Side-chain choices in a minibinder against a BrnT family toxin

The target is a BrnT family toxin from Pseudomonadota, or possibly one domain of it. Its binding site is mainly a helical surface of nonpolar and basic side chains, bordered by strand and loop residues.

Target sequence: MDISFDEAKRLLTLQHRGLDFAEAGKIFDGTEFTWQDDRQDYGETRFNTFGSLDGRLVAITWTIRDDTRRIISMRKANDREQARYRRELG

Starting binder, 65 residues: QPLTDEERTDRIFDRVLELLGKVALGEPAAQRELERAIAEFIRRLERALKGPLARTFKEVIAARQ

Predicted complex (target, then binder):
């Protein structure tokens, strides 16, 4: 499934976090963990995925739109999340 | 456990991204919240001596309006 995103959000996230939405496809390599976000604010089903991006544990929020994974946000996992991921999935 | 300065800045950044979506949907209160969130994010970047990034952020946001 292809990746899509808002270019302004991509640029802002790359500049602020050093993470590029365009690289998100690398996270979906079979080692990732995804769950559905039930919050009602968006009007679309949103998903959260933990996975590795070039050796860094990252969390992405995305939705299915126009047969793509539309990336809404991407960030590094915090220390608590990293510890949980390694304990439960590693 | 208290948030670090980096964690607080990251939370504000996430809120800015969310508010951009709400403004695009025409939510009246979201515009004011977005302006406040942007101001706080810029203030934190300038305090951390990241002025060029703050300029880039302002320019990208202005281009969307």
């Amino acid at each position: 499934m292809d990746i899509s995103f808002d270019e302004a959000k991509r640029l802002l996230t790359l500049q602020h976090r050093g993470l590029d939405f365009a690289e998100a496809g690398k996270i979906f390599d079979g080692t990732e963990f995804t769950w559905q976000d039930d919050r009602q604010d968006y009007g679309e089903t949103r998903f959260n995925t933990f996975g590795s991006l070039d050796g860094r544990l990252v969390a992405i929020t995305w939705t299915i739109r126009d047969d793509t994974r539309r990336i809404i946000s991407m960030r590094k996992a915090n220390d608590r999340e990293q510890a949980r991921y390694r304990r439960e999935l590693g | 456990q208290p948030l670090t300065d980096e964690e607080r800045t990251d939370r504000i950044f996430d809120r800015v991204l969310e508010l951009l979506g709400k403004v695009a949907l025409g939510e009246p209160a979201a515009q004011r919240e977005l302006e406040r969130a942007i101001a706080e994010f810029i203030r934190r970047l300038e305090r951390a001596l990241k002025g060029p990034l703050a300029r880039t952020f302002k320019e990208v946001i202005a281009a969307r309006q």

On the binder's first helix, Phe13 lies against target Leu12, Thr13, His16 and Arg17, while binder Asp10 and Asp14 form salt bridges with that arginine. The second helix meets target His16, and the third covers target Ala8, Leu11, Leu12 and Gln15.

All structures and outcomes here reflect a computational model's view of the interface, not a laboratory measurement. Each candidate mutates the best binder so far, called the parent sequence, and is compared with it.

What happens if Phe13 to Tyr, on the first helix, is combined with Val60 to Ile, on the third?

Prediction: The candidate is predicted to bind more weakly. In the parent sequence, Val60 rests on target Ala8, Leu11 and Leu12, so both mutations alter interface residues. The candidate cannot be placed reliably on the target, and this pair alone cannot show which mutation is responsible.

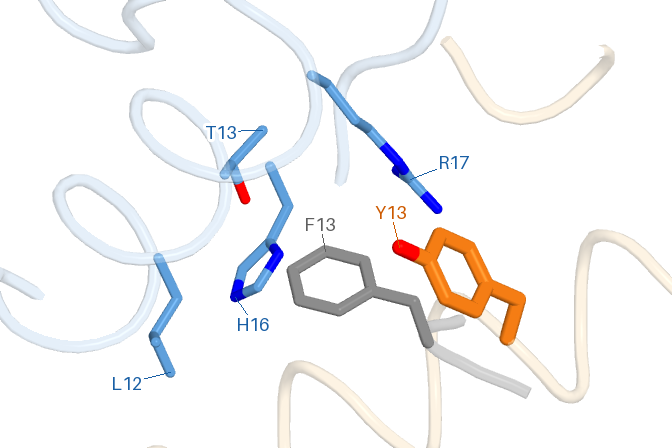
Phe13 to Tyr, with the old side chain gray, the new one orange, and target Leu12, Thr13, His16 and Arg17 blue. Here and below, any dashes link polar atoms that lie close in one sampled model; some don't hold up in repeat predictions, and the text doesn't count them.

How does Leu45 to Tyr, on the second helix, fare?

Prediction: Predicted binding is essentially unchanged. The leucine has no stable target partner, whereas tyrosine reaches target His16. Meanwhile binder Val60 loses touch with target Leu11, which may offset the gain. The mutation is not kept.

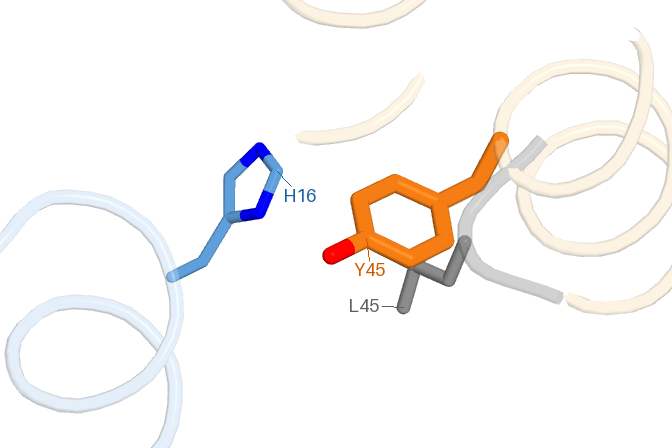
Leu45 to Tyr beside target His16.

What if Phe13 to Ser is paired with Phe57 to Trp, on the third helix?

Prediction: The calculation disfavors the pair. Both original rings touch target Leu12. Serine removes one and tryptophan enlarges the other, but no dependable binding geometry emerges to separate their effects.

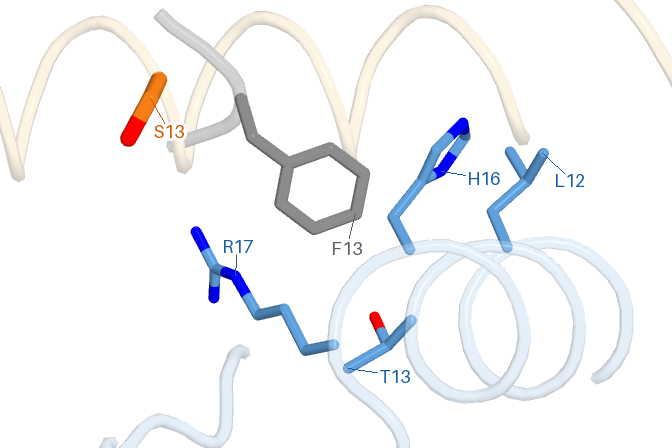
Phe13 to Ser with target Leu12, Thr13, His16 and Arg17.

What does Phe13 to Tyr do alone?

Prediction: It is predicted to impair binding, and the binder's placement becomes uncertain. Tyrosine adds only a hydroxyl, which suggests that the target surface around the ring lacks room or a hydrogen-bond partner for it.

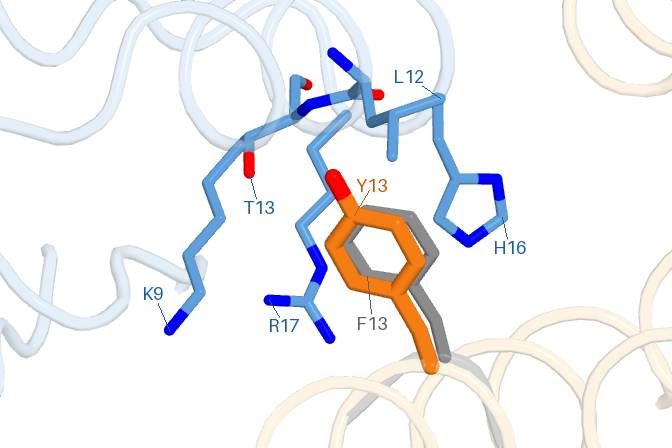
Phe13 to Tyr, overlaid on the parent pose, with target Lys9, Leu12, Thr13, His16 and Arg17.

Does Arg64 to Lys, near the end of the third helix, make a difference?

Prediction: The calculation rates the two about equally. Lysine preserves both the salt bridge to target Asp6 and the contact with target Ala8, as might be expected of another long, positive side chain. The parent sequence retains arginine.

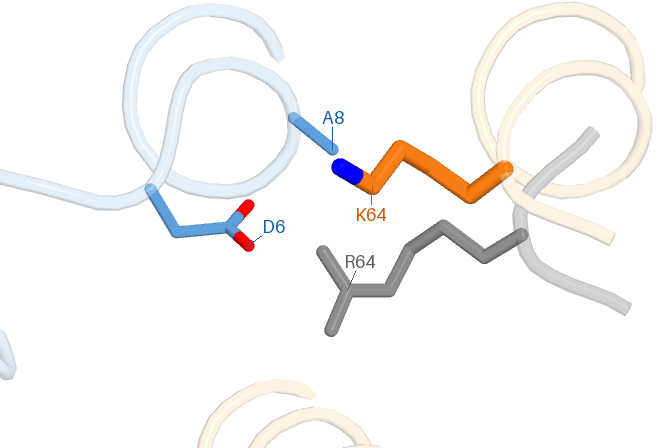
Arg64 to Lys with target Asp6 and Ala8.

What follows from Phe13 to Gly?

Prediction: Predicted binding is reduced, with no well-defined complex. Glycine has no side chain to replace the ring's packing, and its flexibility may also loosen the first helix.

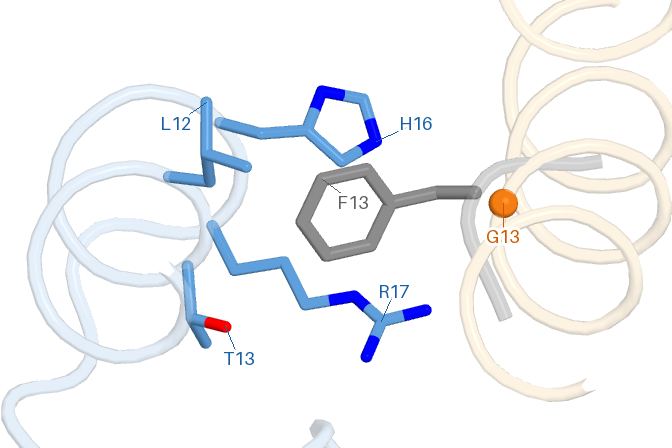
Phe13 to Gly, overlaid on the parent pose, with target Leu12, Thr13, His16 and Arg17.

How do Phe13 to Ser and Leu45 to Thr behave together?

Prediction: They are predicted to destabilize the complex, and the new contacts cannot be assigned. Since binder Leu45 has no lasting target contact, losing the ring is the likelier cause, although threonine is also a poorer helix former than leucine.

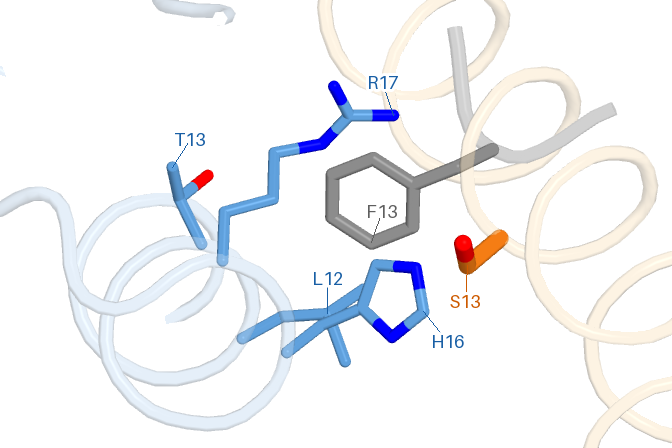
Phe13 to Ser facing target Leu12, Thr13, His16 and Arg17.

What about introducing a charge with Phe13 to Asp?

Prediction: This candidate is predicted to bind more weakly. Aspartate could in principle pair with target Arg17, but no trustworthy arrangement is found. A short, strongly hydrated carboxylate is probably a poor substitute for a broad nonpolar ring.

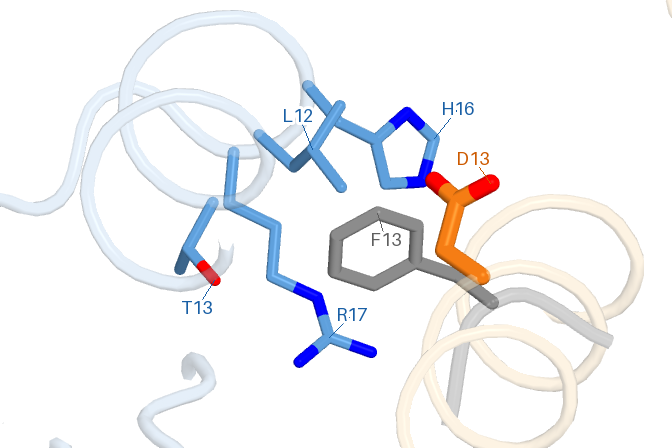
Phe13 to Asp, overlaid on the parent pose, with target Leu12, Thr13, His16 and Arg17.

How does a different ring, Phe13 to His, compare?

Prediction: It is disfavored by the calculation, and its position on the target is unresolved. Histidine is smaller and more polar than phenylalanine. Together with the tyrosine result, this suggests that size and nonpolar character matter as well as aromaticity.

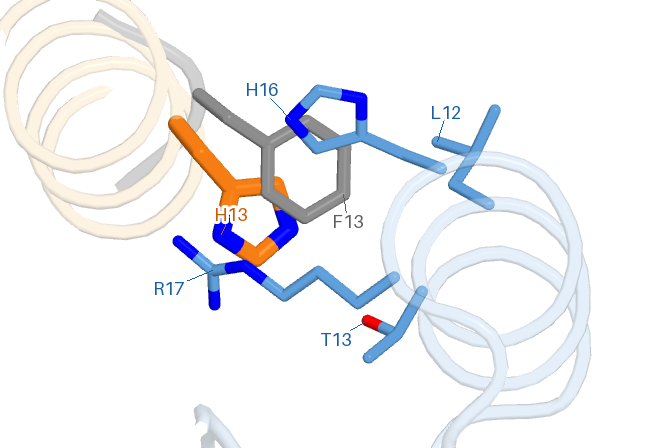
Phe13 to His, overlaid on the parent pose, with target Leu12, Thr13, His16 and Arg17.

What comes of Asp14 to His, on the first helix, with Ile61 to Met, on the third?

Prediction: The pair is predicted to impair binding. Histidine removes the charge that pairs with target Arg17, while methionine replaces a residue that only grazes target Leu12. With two changes and no reliable structure, neither can be singled out.

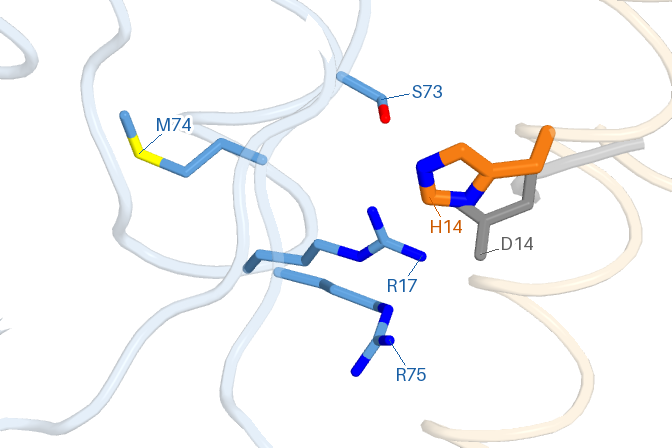
Asp14 to His, overlaid on the parent pose, with target Arg17, Ser73, Met74 and Arg75.

What is the effect of Asp14 to Trp?

Prediction: Predicted binding is reduced, and the binder finds no convincing placement. Tryptophan cannot form the salt bridge to target Arg17, and its bulk may be hard to accommodate. The starting binder remains the parent sequence.

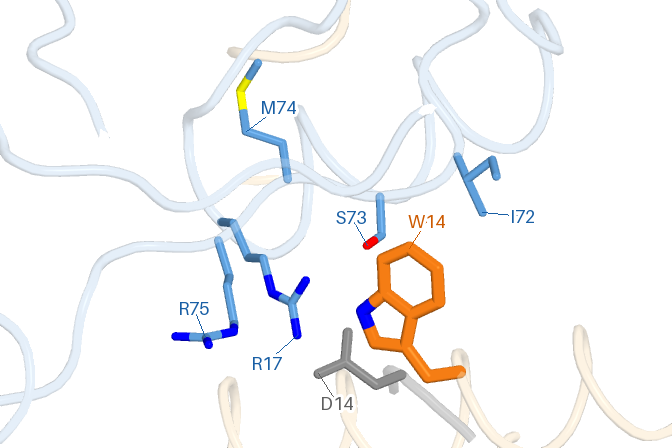
Asp14 to Trp, overlaid on the parent pose, with target Arg17, Ile72, Ser73, Met74 and Arg75.

What does Gly21 to Asp, farther along the first helix, do?

Prediction: The candidate is predicted to bind far more tightly. Glycine makes no consistent target contact, but aspartate lies against target Lys9 and forms a salt bridge with it. This pairing probably drives the gain, and replacing glycine may also steady the helix. The candidate becomes the parent sequence.

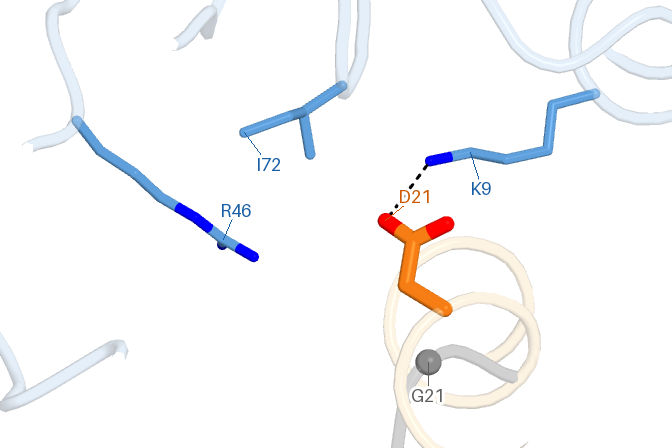
Gly21 to Asp with target Lys9, Arg46 and Ile72.

With Asp21 in the binder, how does Asp14 to Trp fare?

Prediction: It is strongly disfavored by the calculation. The charge that pairs with target Arg17 is removed, and again no reliable complex results. The added aspartate apparently cannot compensate for tryptophan here.

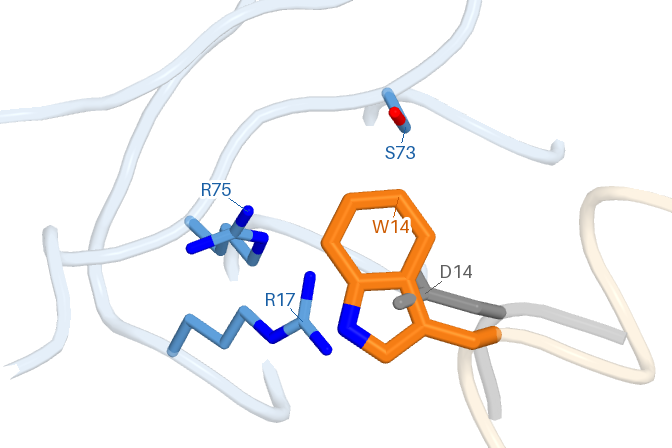
Asp14 to Trp with target Arg17, Ser73 and Arg75.

What if the first helix carries both Glu18 to Lys and Leu20 to Val?

Prediction: Predicted binding is greatly reduced. In the current parent sequence, Glu18 forms a salt bridge with target Arg46, whereas lysine finds no steady partner and may be repelled. Binder Leu20 brushes target Lys9 and Leu12, and valine brushes only Lys9. Binder Asp21 also loses its packing against that lysine. Either mutation could contribute.

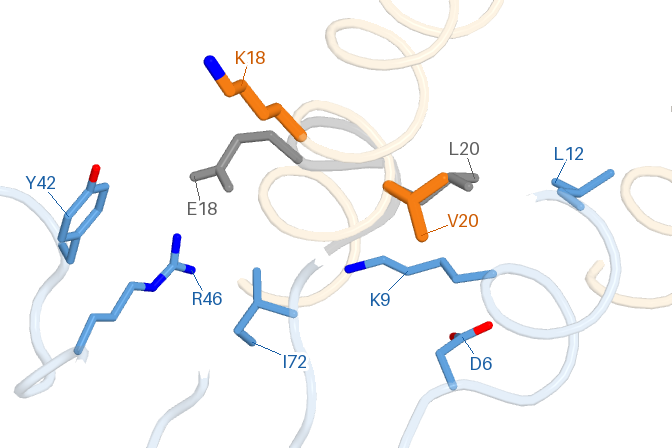
Glu18 to Lys and Leu20 to Val with target Asp6, Lys9, Leu12, Tyr42, Arg46 and Ile72.

How do the neighboring mutations Leu17 to Glu and Glu18 to Ile work out?

Prediction: They are predicted to destabilize the complex substantially. Where leucine rested on target Lys9, the new glutamate makes a backbone hydrogen bond with it. The glutamate also hydrogen-bonds to target Thr13, pairs with target Arg17 and touches target Ser73, while binder Leu20 settles against Lys9.

However, isoleucine gives up the salt bridge to target Arg46. Binder Asp21 leaves target Lys9 for that arginine, approaching the like charge of target Glu44. These shifts, and the cost of stripping water from the new glutamate, may outweigh the added contacts.

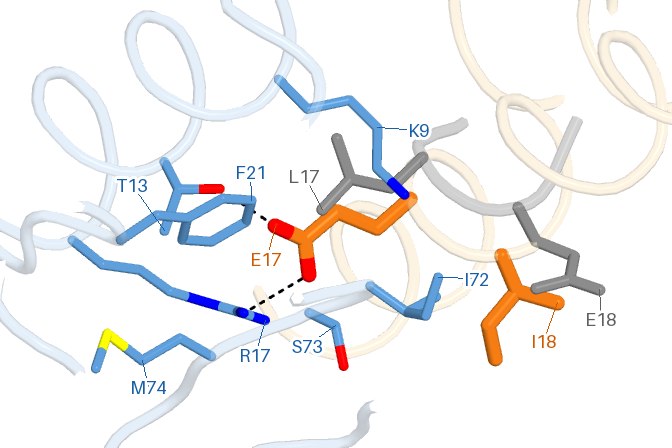
Leu17 to Glu and Glu18 to Ile with target residues including Lys9, Thr13, Arg17 and Ser73.

What results from Glu18 to Gln with Ile61 to Tyr?

Prediction: The candidate is predicted to bind more weakly. Glutamine loses the salt bridge to target Arg46. Binder Ile61 sits against target Leu12 in this parent sequence, but tyrosine holds no regular contact. Binder Asp21 also stops packing against target Lys9, so the cost may be shared among several losses.

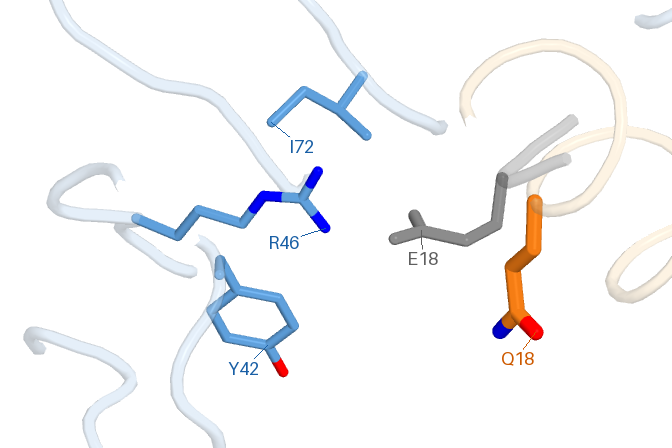
Glu18 to Gln with target Tyr42, Arg46 and Ile72.

Does Leu17 to Met change the picture?

Prediction: Predicted binding stays about the same. Methionine keeps the contact with target Lys9 and also reaches target Leu12, though its greater flexibility may cancel that benefit. Leucine stays in the parent sequence.

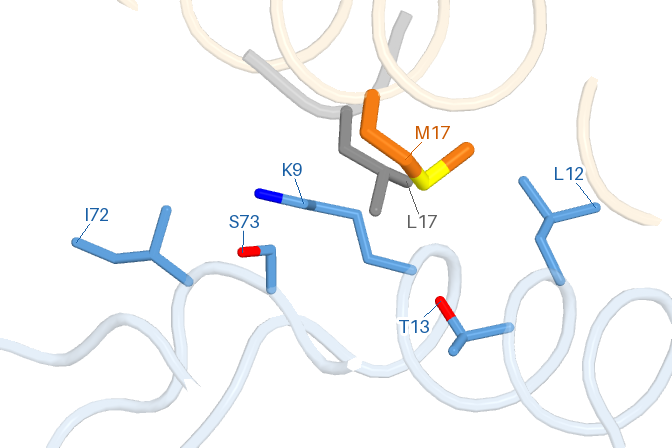
Leu17 to Met with target Lys9, Leu12, Thr13, Ile72 and Ser73.

What does Val60 to Ile do alone?

Prediction: It is predicted to improve binding and is carried forward. Valine touches target Ala8 and Leu12 in this parent sequence, and isoleucine extends to target Leu11 as well. Fuller coverage of this nonpolar patch seems to outweigh a lost backbone hydrogen bond between binder Asp10 and target Arg17. Its earlier pairing with Phe13 to Tyr probably suffered from the tyrosine, although the parent sequence also differed.

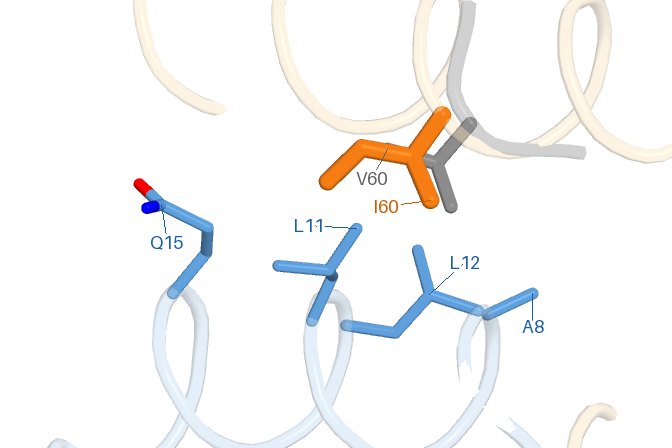
Val60 to Ile with target Ala8, Leu11, Leu12 and Gln15.

What happens when Asp14 to Gln accompanies Arg64 to Ser?

Prediction: The pair is favored by the calculation, and both mutations are kept. Glutamine replaces the salt bridge to target Arg17 with a hydrogen bond. Serine gives up the bridge to target Asp6 and only skims target Ala8. Binder Glu18 also loses its bridge to target Arg46, and binder Asp21 keeps its charge pairing with target Lys9 but not its packing. These contacts do not explain the gain, and neither mutation can be credited alone.

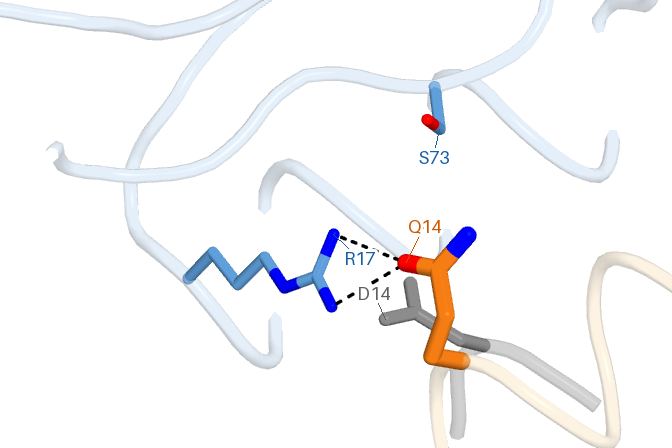
Asp14 to Gln with target Arg17 and Ser73.

That candidate is the best of the series, combining Asp14 to Gln, Gly21 to Asp, Val60 to Ile and Arg64 to Ser. It is predicted to bind far more tightly than the starting binder, and its interface is modelled with confidence.

Final binder: QPLTDEERTDRIFQRVLELLDKVALGEPAAQRELERAIAEFIRRLERALKGPLARTFKEIIAASQ

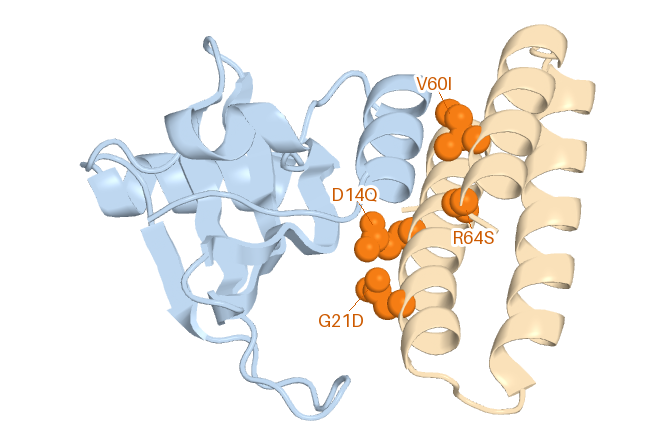
The final complex, with the target pale blue, the binder pale orange, and side chains that differ from the start as orange spheres.

Against this target, the predictions favor a nonpolar center flanked by polar partners for basic residues. Binder position 13 prefers phenylalanine, lying across target Leu12, Thr13, His16 and Arg17. Aspartate at binder position 21, paired with target Lys9, gives the largest predicted gain, and isoleucine at position 60 covers target Ala8, Leu11 and Leu12. Binder position 17 accepts leucine or methionine.

Around target Arg17, the favored binder offers a salt bridge from Asp10 and a hydrogen bond from Gln14, though glutamine is assessed only together with binder Ser64. The interface is completed by binder Phe41 on target His16, binder Leu53 and Thr56 on target Gln15, and binder Phe57 and Ile61 on target Leu12. A positive charge at binder position 64 appears dispensable.

The predictions argue against small, charged or more polar replacements for binder Phe13, and against tryptophan at position 14. Histidine at 14, glutamate at 17, tyrosine at 61 and the replacements for Glu18 call for caution, though each appears only in a disfavored pair. Extra contacts do not by themselves improve predicted binding, so each is best weighed against what the rest of the interface loses.